Target, phage EaA protein from Klebsiella pneumoniae: MTDITELAQLRGRTVDYPYYLVECDCGKIYPSSELSGGEPMGDSGDYSDCYCPHCGEGEEHFAECADPETAWKAQQDKIDALVEALEKAQGMETYWKAQCRGITDHCEELQARIAELESRTVSVKLLTPEVRNALKAEGLADVLKDAAEYAPLTVGQWETLTKNWYQTFIGLSGSAAGIKVEAE

Starting design, a 70-residue minibinder: GPSPEQKEAMKRMLQNLRMLAMLMRQHGASEEQREEFRRMLEMTKEMFKLLLPPEEYEREKKILDELGRQ

Modelled complex:
Amino acid sequence: MTDITELAQLRGRTVDYPYYLVECDCGKIYPSSELSGGEPMGDSGDYSDCYCPHCGEGEEHFAECADPETAWKAQQDKIDALVEALEKAQGMETYWKAQCRGITDHCEELQARIAELESRTVSVKLLTPEVRNALKAEGLADVLKDAAEYAPLTVGQWETLTKNWYQTFIGLSGSAAGIKVEAE
Amino acid sequence: GPSPEQKEAMKRMLQNLRMLAMLMRQHGASEEQREEFRRMLEMTKEMFKLLLPPEEYEREKKILDELGRQ
């Protein structure tokens, strides 16, 4: 991006005219030294036609600017306006960058508060009374005292929680098949 | 029909399955744990079908099927 200090140096410039200014129907204004063509033709002192370097049209489409001082001033006024508009836009960019930083910081603070509250809520709801009572009834009250509510049960926890079911199933299966130790 | 000891064992198996279902819902479970729980439910249904009269088995089967949907 062009440095605004560098652009500000373009304000209010004036220049001397070492040649004349050309005004073309294409809307460009420039020193006569920029015309294309106008080359010597042989040894006679004749010169070829000149052409606008911007649109390529011949001499019927450009002429010496009738009021070069006013034309130059008008272009300088346009430059001044563009520099002012650019300075304003860069100021607005700086302002909105600061506002976006402030909003981002506030959003991050709110997200941290939400995470803290959710952690407290999870901790309070780790075991419901229903689950706690069910664990007591199975003799397993201590199995989950350190478990996080949403973490999957470890292999060891799962094995401990299922152990009584397997022991009961094995015993019941033996009873159903008539496989018991009994005195007959 | 099942003996009093067999009825008590069936009751304890069902209580353990209810506890496991509640814990799996609250803590989540690995796919391996969910598959094992499904097998435990099927084994329980087969055992109850063997030991219970048809009317009692159908009541217990509904309970076990509901646990499986959790």

The site was a largely helical, hydrophobic surface around the target's Trp158, Leu161, Trp165, Phe169 and Leu172, which the binder initially covered with its first two helices. Residues numbered up to 70 below belong to the binder, and those above 100 to the target. All structures and binding effects were computed, and none was checked by experiment.

## Trial 1

S30T, E36L, T44S and L50N together gave a far poorer predicted binder. Binder Glu36 had hydrogen-bonded to target Trp158 and Tyr166, which a leucine side chain cannot do, and Thr44 to Trp165. Ser30 and Leu50 had only grazed the target. The variant had no reliable pose, leaving the cause uncertain.

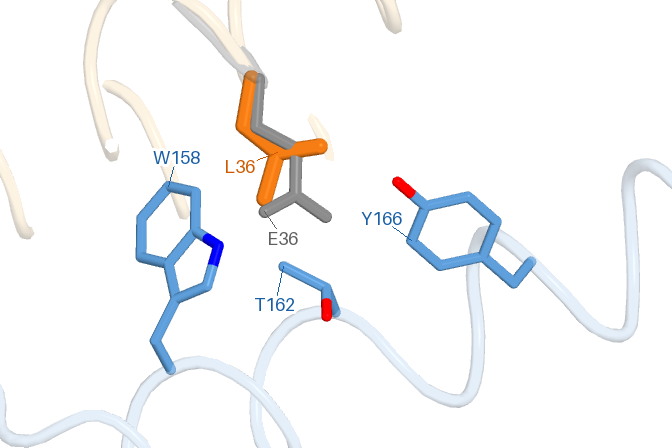
E36L overlaid on the earlier pose near Trp158 and Tyr166, with the old side chain gray, the new one orange and target residues blue. Dashes in these pictures mark polar contacts in a single prediction; the description keeps to bonds found in a majority of the models.

## Trial 2

With Q33R and E66A, the design scored far below the start. Arg33, in helix 2, still lay against target Trp158 but lacked the glutamine's hydrogen bond to the Leu153 backbone. The binder shifted, separating Met19 from Leu140 and His27 from Leu144. Position 66 made no lasting contact in either form.

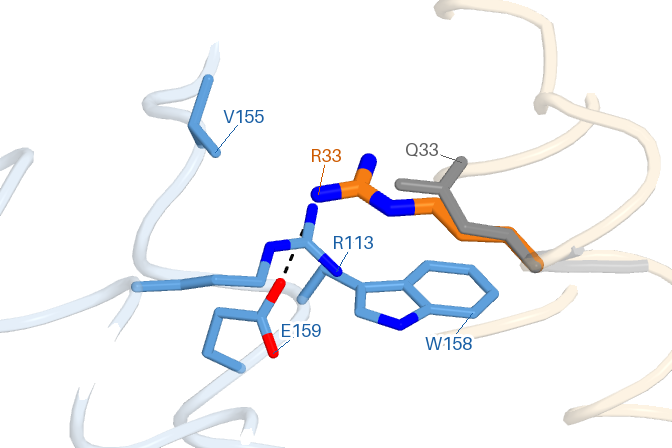
Q33R near Val155, Trp158 and Glu159, with the old binder overlaid on the new pose.

## Trial 3

The calculation strongly disfavored K11R with Q33R. Arg33 formed a salt bridge to target Glu159, while position 11 stayed free of stable contacts. The binder moved again, and Met19, Leu23 and His27 each lost a leucine partner. The new charge pair apparently could not offset that lost packing.

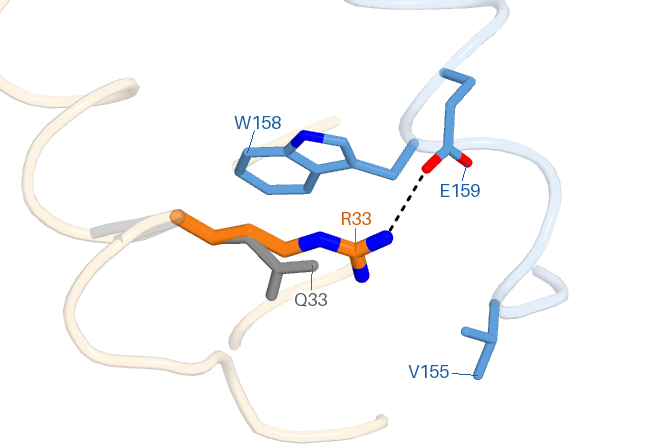
Q33R beside Trp158 and Glu159, with the old binder superimposed on the new pose.

## Trial 4

R12Q, N16D, L23D and K62P were predicted to be very harmful, and no dependable pose emerged. Binder Asn16 had hydrogen-bonded to the target's Leu161 backbone, and Leu23 had nestled among Val131, Leu144 and Leu161. Burying aspartates there would probably be costly, and Pro62 may have disturbed helix 3.

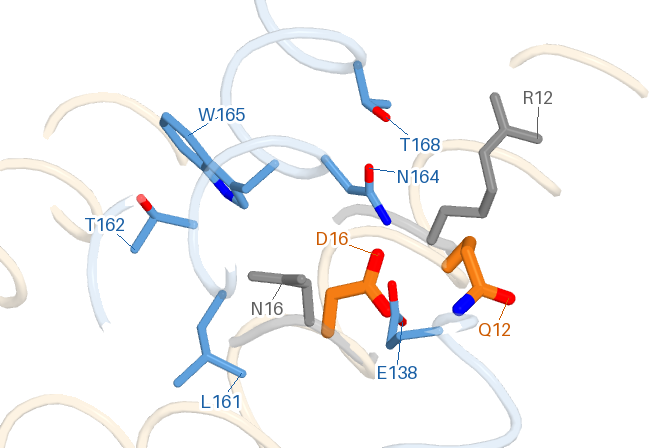
N16D and R12Q overlaid on the earlier pose near Glu138, Leu161 and Trp165.

## Trial 5

The pair E5W and M13W was predicted to diminish binding sharply. Binder Glu5 had no regular partner, but Met13 had fitted against target Trp165, Thr168 and Phe169. A rigid indole may have been too bulky there, although the variant could not be placed with confidence.

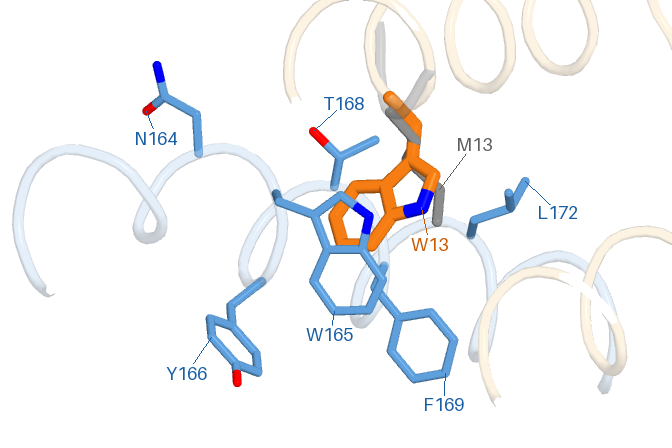
M13W overlaid on the earlier pose among Trp165, Thr168 and Phe169.

## Trial 6

K11R and L23I scored about level with the start and were not kept. Ile23 held on to target Leu144 and Leu161 and traded Val131 for Leu135 and Leu153, so its surroundings stayed hydrophobic. Arg11 found no lasting partner.

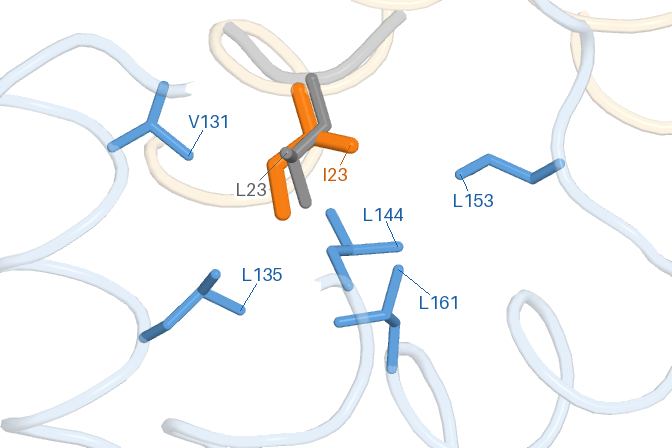
L23I among Val131, Leu135, Leu144, Leu153 and Leu161.

## Trial 7

Combining E5D, M13I, M40F and L51Y produced a much poorer predicted binder, with no trustworthy pose. Binder Met13 and Met40 had both rested on target Trp165, and Leu51 on Leu172 and Ala176. Branched or aromatic replacements may have fitted this stretch less well than the flexible originals.

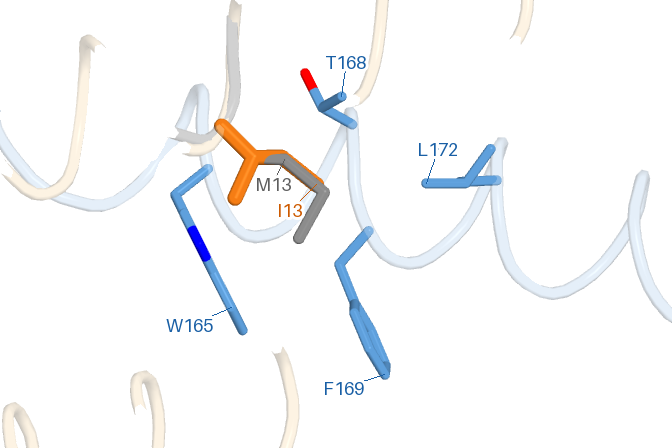
M13I overlaid on the earlier pose near Trp165, Phe169 and Leu172.

## Trial 8

R12Q, N16D, L23S and Q26M scored far below the start. Asp16 stayed beside target Leu161 and Trp165 but lost the backbone hydrogen bond, as expected for a side chain with no donor. In a shifted pose, the small, polar Ser23 reached only Leu153. Gln12 and Met26 contributed little contact.

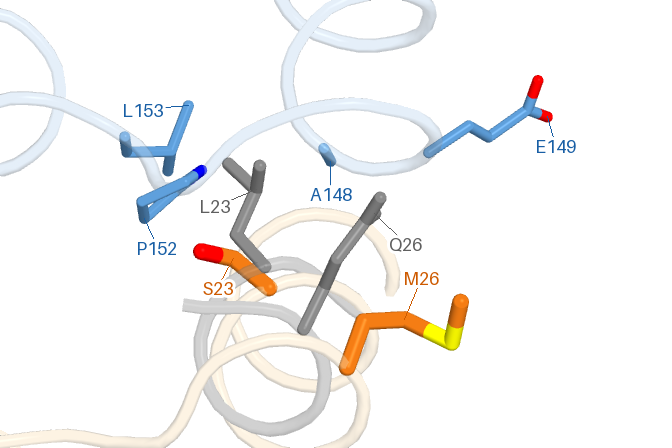
Q26M and L23S near Ala148 and Leu153, with the old binder overlaid on the new pose.

## Trial 9

N16Y with M47Y was heavily disfavored by the calculation. Binder Asn16 had sat against target Trp165, and Met47 against Phe169, Leu172 and Ser173. Two large rings may have crowded the interface, but no credible pose was available to confirm this.

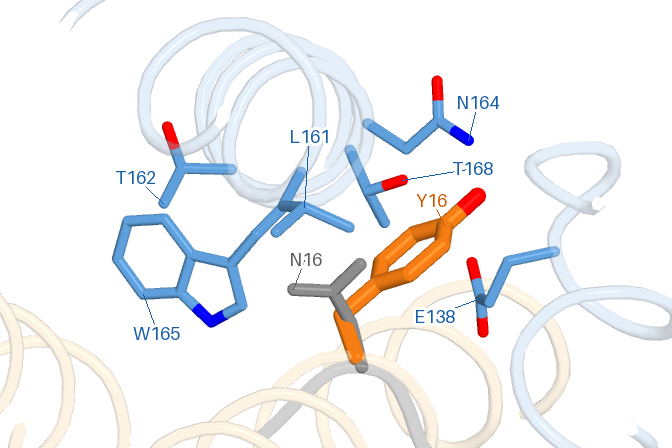
N16Y overlaid on the earlier pose near Leu161, Asn164 and Trp165.

## Trial 10

A9Y, M22W, H27R and F37D were predicted to diminish binding greatly, and the pose became uncertain. Binder Ala9 had lain against target Leu172, and His27 had touched Leu144 and Leu153 while hydrogen-bonding to the Glu149 backbone. Met22 and Phe37 were marginal contacts, though Asp37 might have destabilized the binder itself.

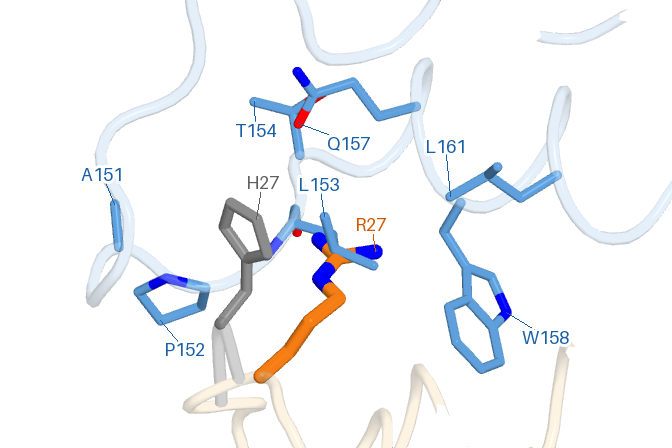
H27R overlaid on the earlier pose near Pro152, Leu153 and Trp158.

## Trial 11

R18V with Q33R gave a better predicted binder, which became the working design. Binder Arg18 had lacked a stable partner, whereas Val18 packed against target Leu127 and Val143. Arg33 kept Trp158 but lost the bond to Leu153. The pose shifted, bringing Lys11 into a salt bridge with Asp142.

Q33R had appeared in two poorly scoring variants, so the new hydrophobic contact at position 18 was the likelier source of the gain, though R18V was never tested alone.

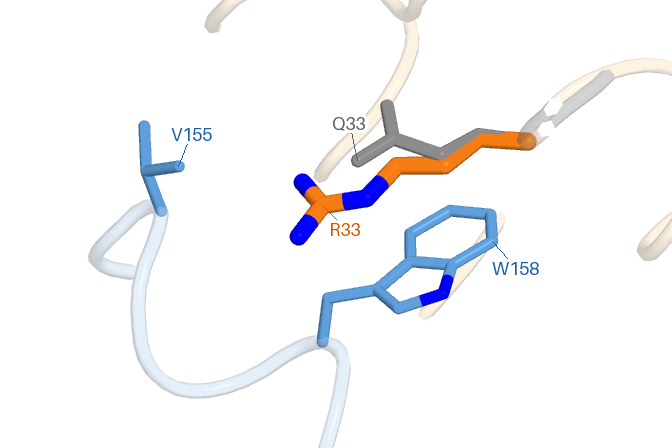
Q33R beside Val155 and Trp158, with the old binder overlaid on the new pose.

## Trial 12

N16W, L20F, R25I and H27Y scored far below the working design. Binder Leu20 had touched target Trp158, Leu161 and Thr162, but Phe20 reached only Trp158. Tyr27 lacked the histidine's hydrogen bond to the Leu153 backbone, and Ile25 only brushed Leu126. Trp16 gained neighbors, yet Val18, Met22 and Gln26 lost contacts at Leu126 or Leu127, suggesting that the added bulk loosened the fit.

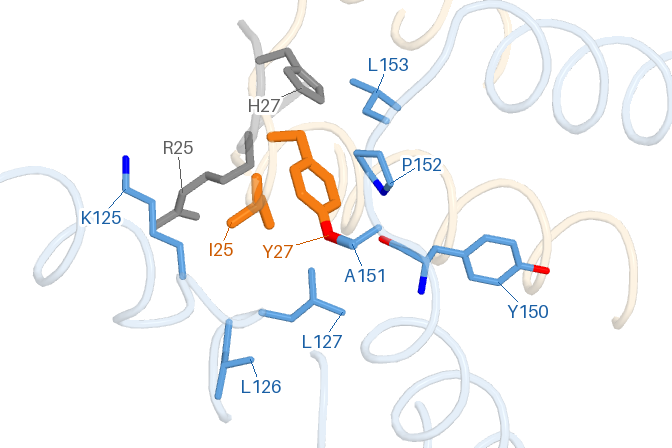
H27Y and R25I near Leu126, Leu127 and Leu153.

## Trial 13

M47T and E66A were predicted to boost binding, and both were carried forward. Thr47 kept only target Leu172, losing Phe169 and Ser173, so its contacts did not explain the gain. In the shifted pose, binder Glu66 in helix 3 had lain against Glu130 and Val131. Alanine kept that packing without the negative charge, and Arg69 formed a salt bridge to Glu130. Relief of repulsion was a plausible cause.

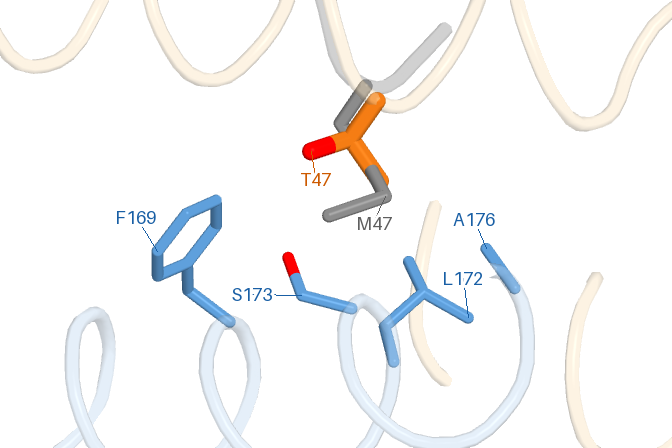
M47T near Phe169, Leu172 and Ser173.

## Trial 14

L23I and T47I were predicted to be harmless but no help, and the working design stood. Ile23 touched target Leu153, Gln157 and Trp158, just as leucine had. Ile47 recovered Phe169 and Ser173. Binder Asn16 regained its bond to the Leu161 backbone while Gln26 lost one to Leu153, so gains and losses may have canceled.

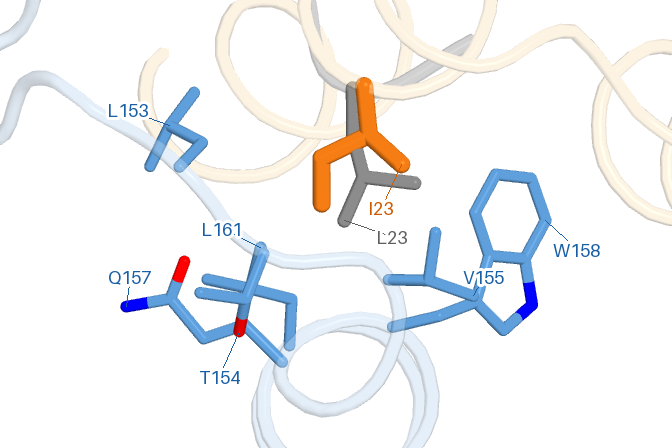
L23I beside Leu153, Gln157 and Trp158.

## Trial 15

K11R and L23I left predicted binding essentially unchanged and were not adopted. Binder Lys11 had paired with target Asp142, and arginine's broader charged group reached Asp146 as well. Ile23 kept the same neighbors. The extra salt bridge brought no clear net benefit, perhaps because Gln26 again lost its bond to Leu153.

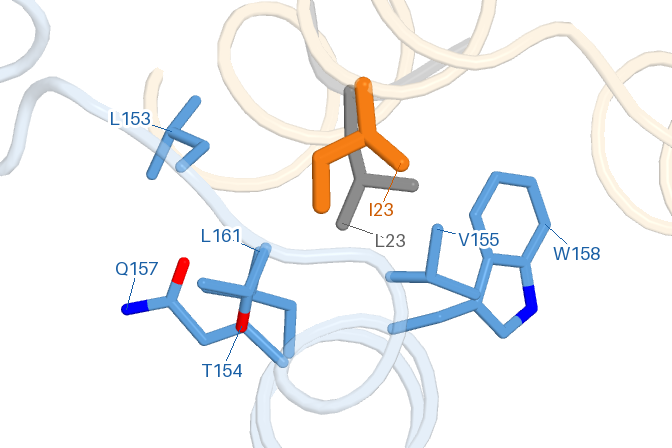
L23I with Leu153, Gln157, Trp158 and Leu161.

## Trial 16

Together, K11R, L23I, T47I and E60M scored above the working design and replaced it. Binder Glu60 had sat close to the like-charged target Glu138, whereas neutral Met60 packed against Glu138 and Leu140. Arg11 bridged Asp142 and Asp146 and hydrogen-bonded to the Asp142 backbone, while Ile23 and Ile47 repeated their contacts from trial 14.

Those three changes had been neutral in pairs, which pointed to E60M and the removal of a repulsion, although a combined effect remained possible.

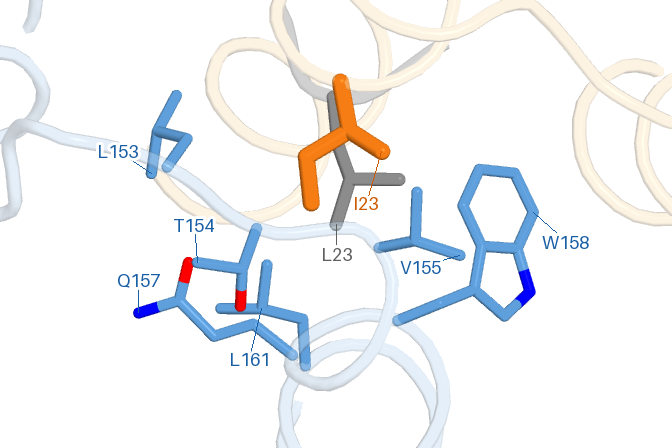
L23I near Leu153, Val155, Gln157 and Trp158.

## Trial 17

M22I with H27L yielded a poorer predicted binder. Ile22 kept target Leu127 and Leu153 and gained Ser123, but lost Leu126 and Ala147. Leu27 still touched Thr154 and Val155 without hydrogen-bonding to the Leu153 backbone, a role that binder Gln26 took up. Methionine's reach, histidine's polar ring or both probably mattered.

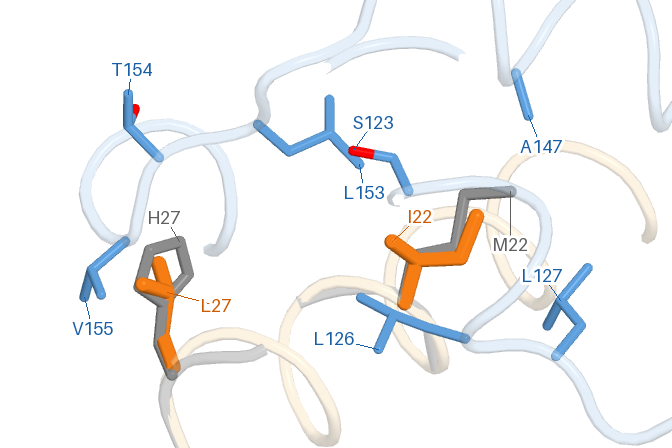
M22I and H27L near Leu126, Ala147, Leu153 and Val155.

## Trial 18

The calculation neither favored nor disfavored A9S with Q15M, so the working design was retained. Ser9 made firmer contact with target Leu172 than alanine had. Met15 added Val143 and Tyr150 to the glutamine's contact with Asp146. The wider packing did not translate into a predicted gain.

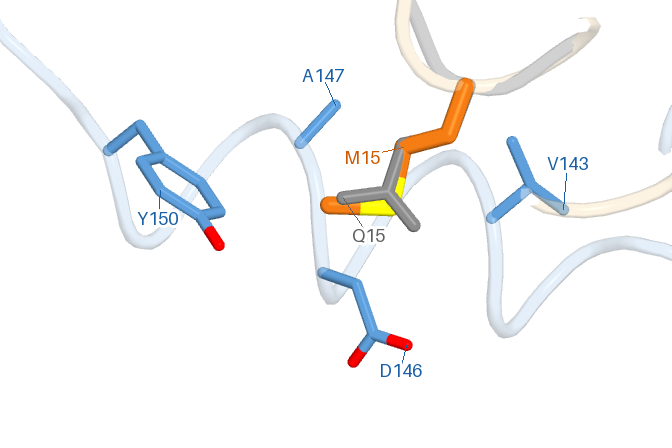
Q15M near Val143, Asp146 and Tyr150.

## The best design

The design from trial 16 was the best overall, scoring far above the start with a confidently modeled interface. It carried K11R, R18V, L23I, Q33R, M47I, E60M and E66A.

Final sequence: GPSPEQKEAMRRMLQNLVMLAMIMRQHGASEERREEFRRMLEMTKEIFKLLLPPEEYERMKKILDALGRQ

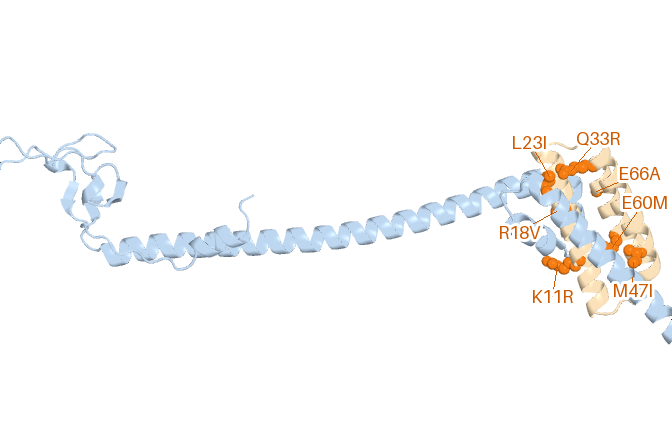
The final complex, with the target pale blue, the binder pale orange and side chains that differ from the start as orange spheres.

## What the target wants

The predictions favored aliphatic side chains along the target's hydrophobic surface: binder Met13, Leu17, Met40 and Met43 on Trp165, Leu20 and Met24 on Trp158, and Ile47 and Leu51 near Leu172. Position 23 accepted leucine or isoleucine, and Val18 and Met22 extended the packing to Leu127. The favored design also kept Asn16 and His27 bonded to the target backbone, and Glu36 to Trp158.

Near the target's acidic residues, the calculation preferred positive or neutral partners. Arg11 faced Asp142 and Asp146, while helix 3 offered Arg59 and Met60 to Glu138, and Ala66 and Arg69 to Glu130.

The predictions argued against glutamate at binder positions 60 and 66, aspartate at 16, polar residues at 23, and large aromatics at 13, 16, 20, 40 or 47. Because changes were always tested in groups, these preferences remained inferences.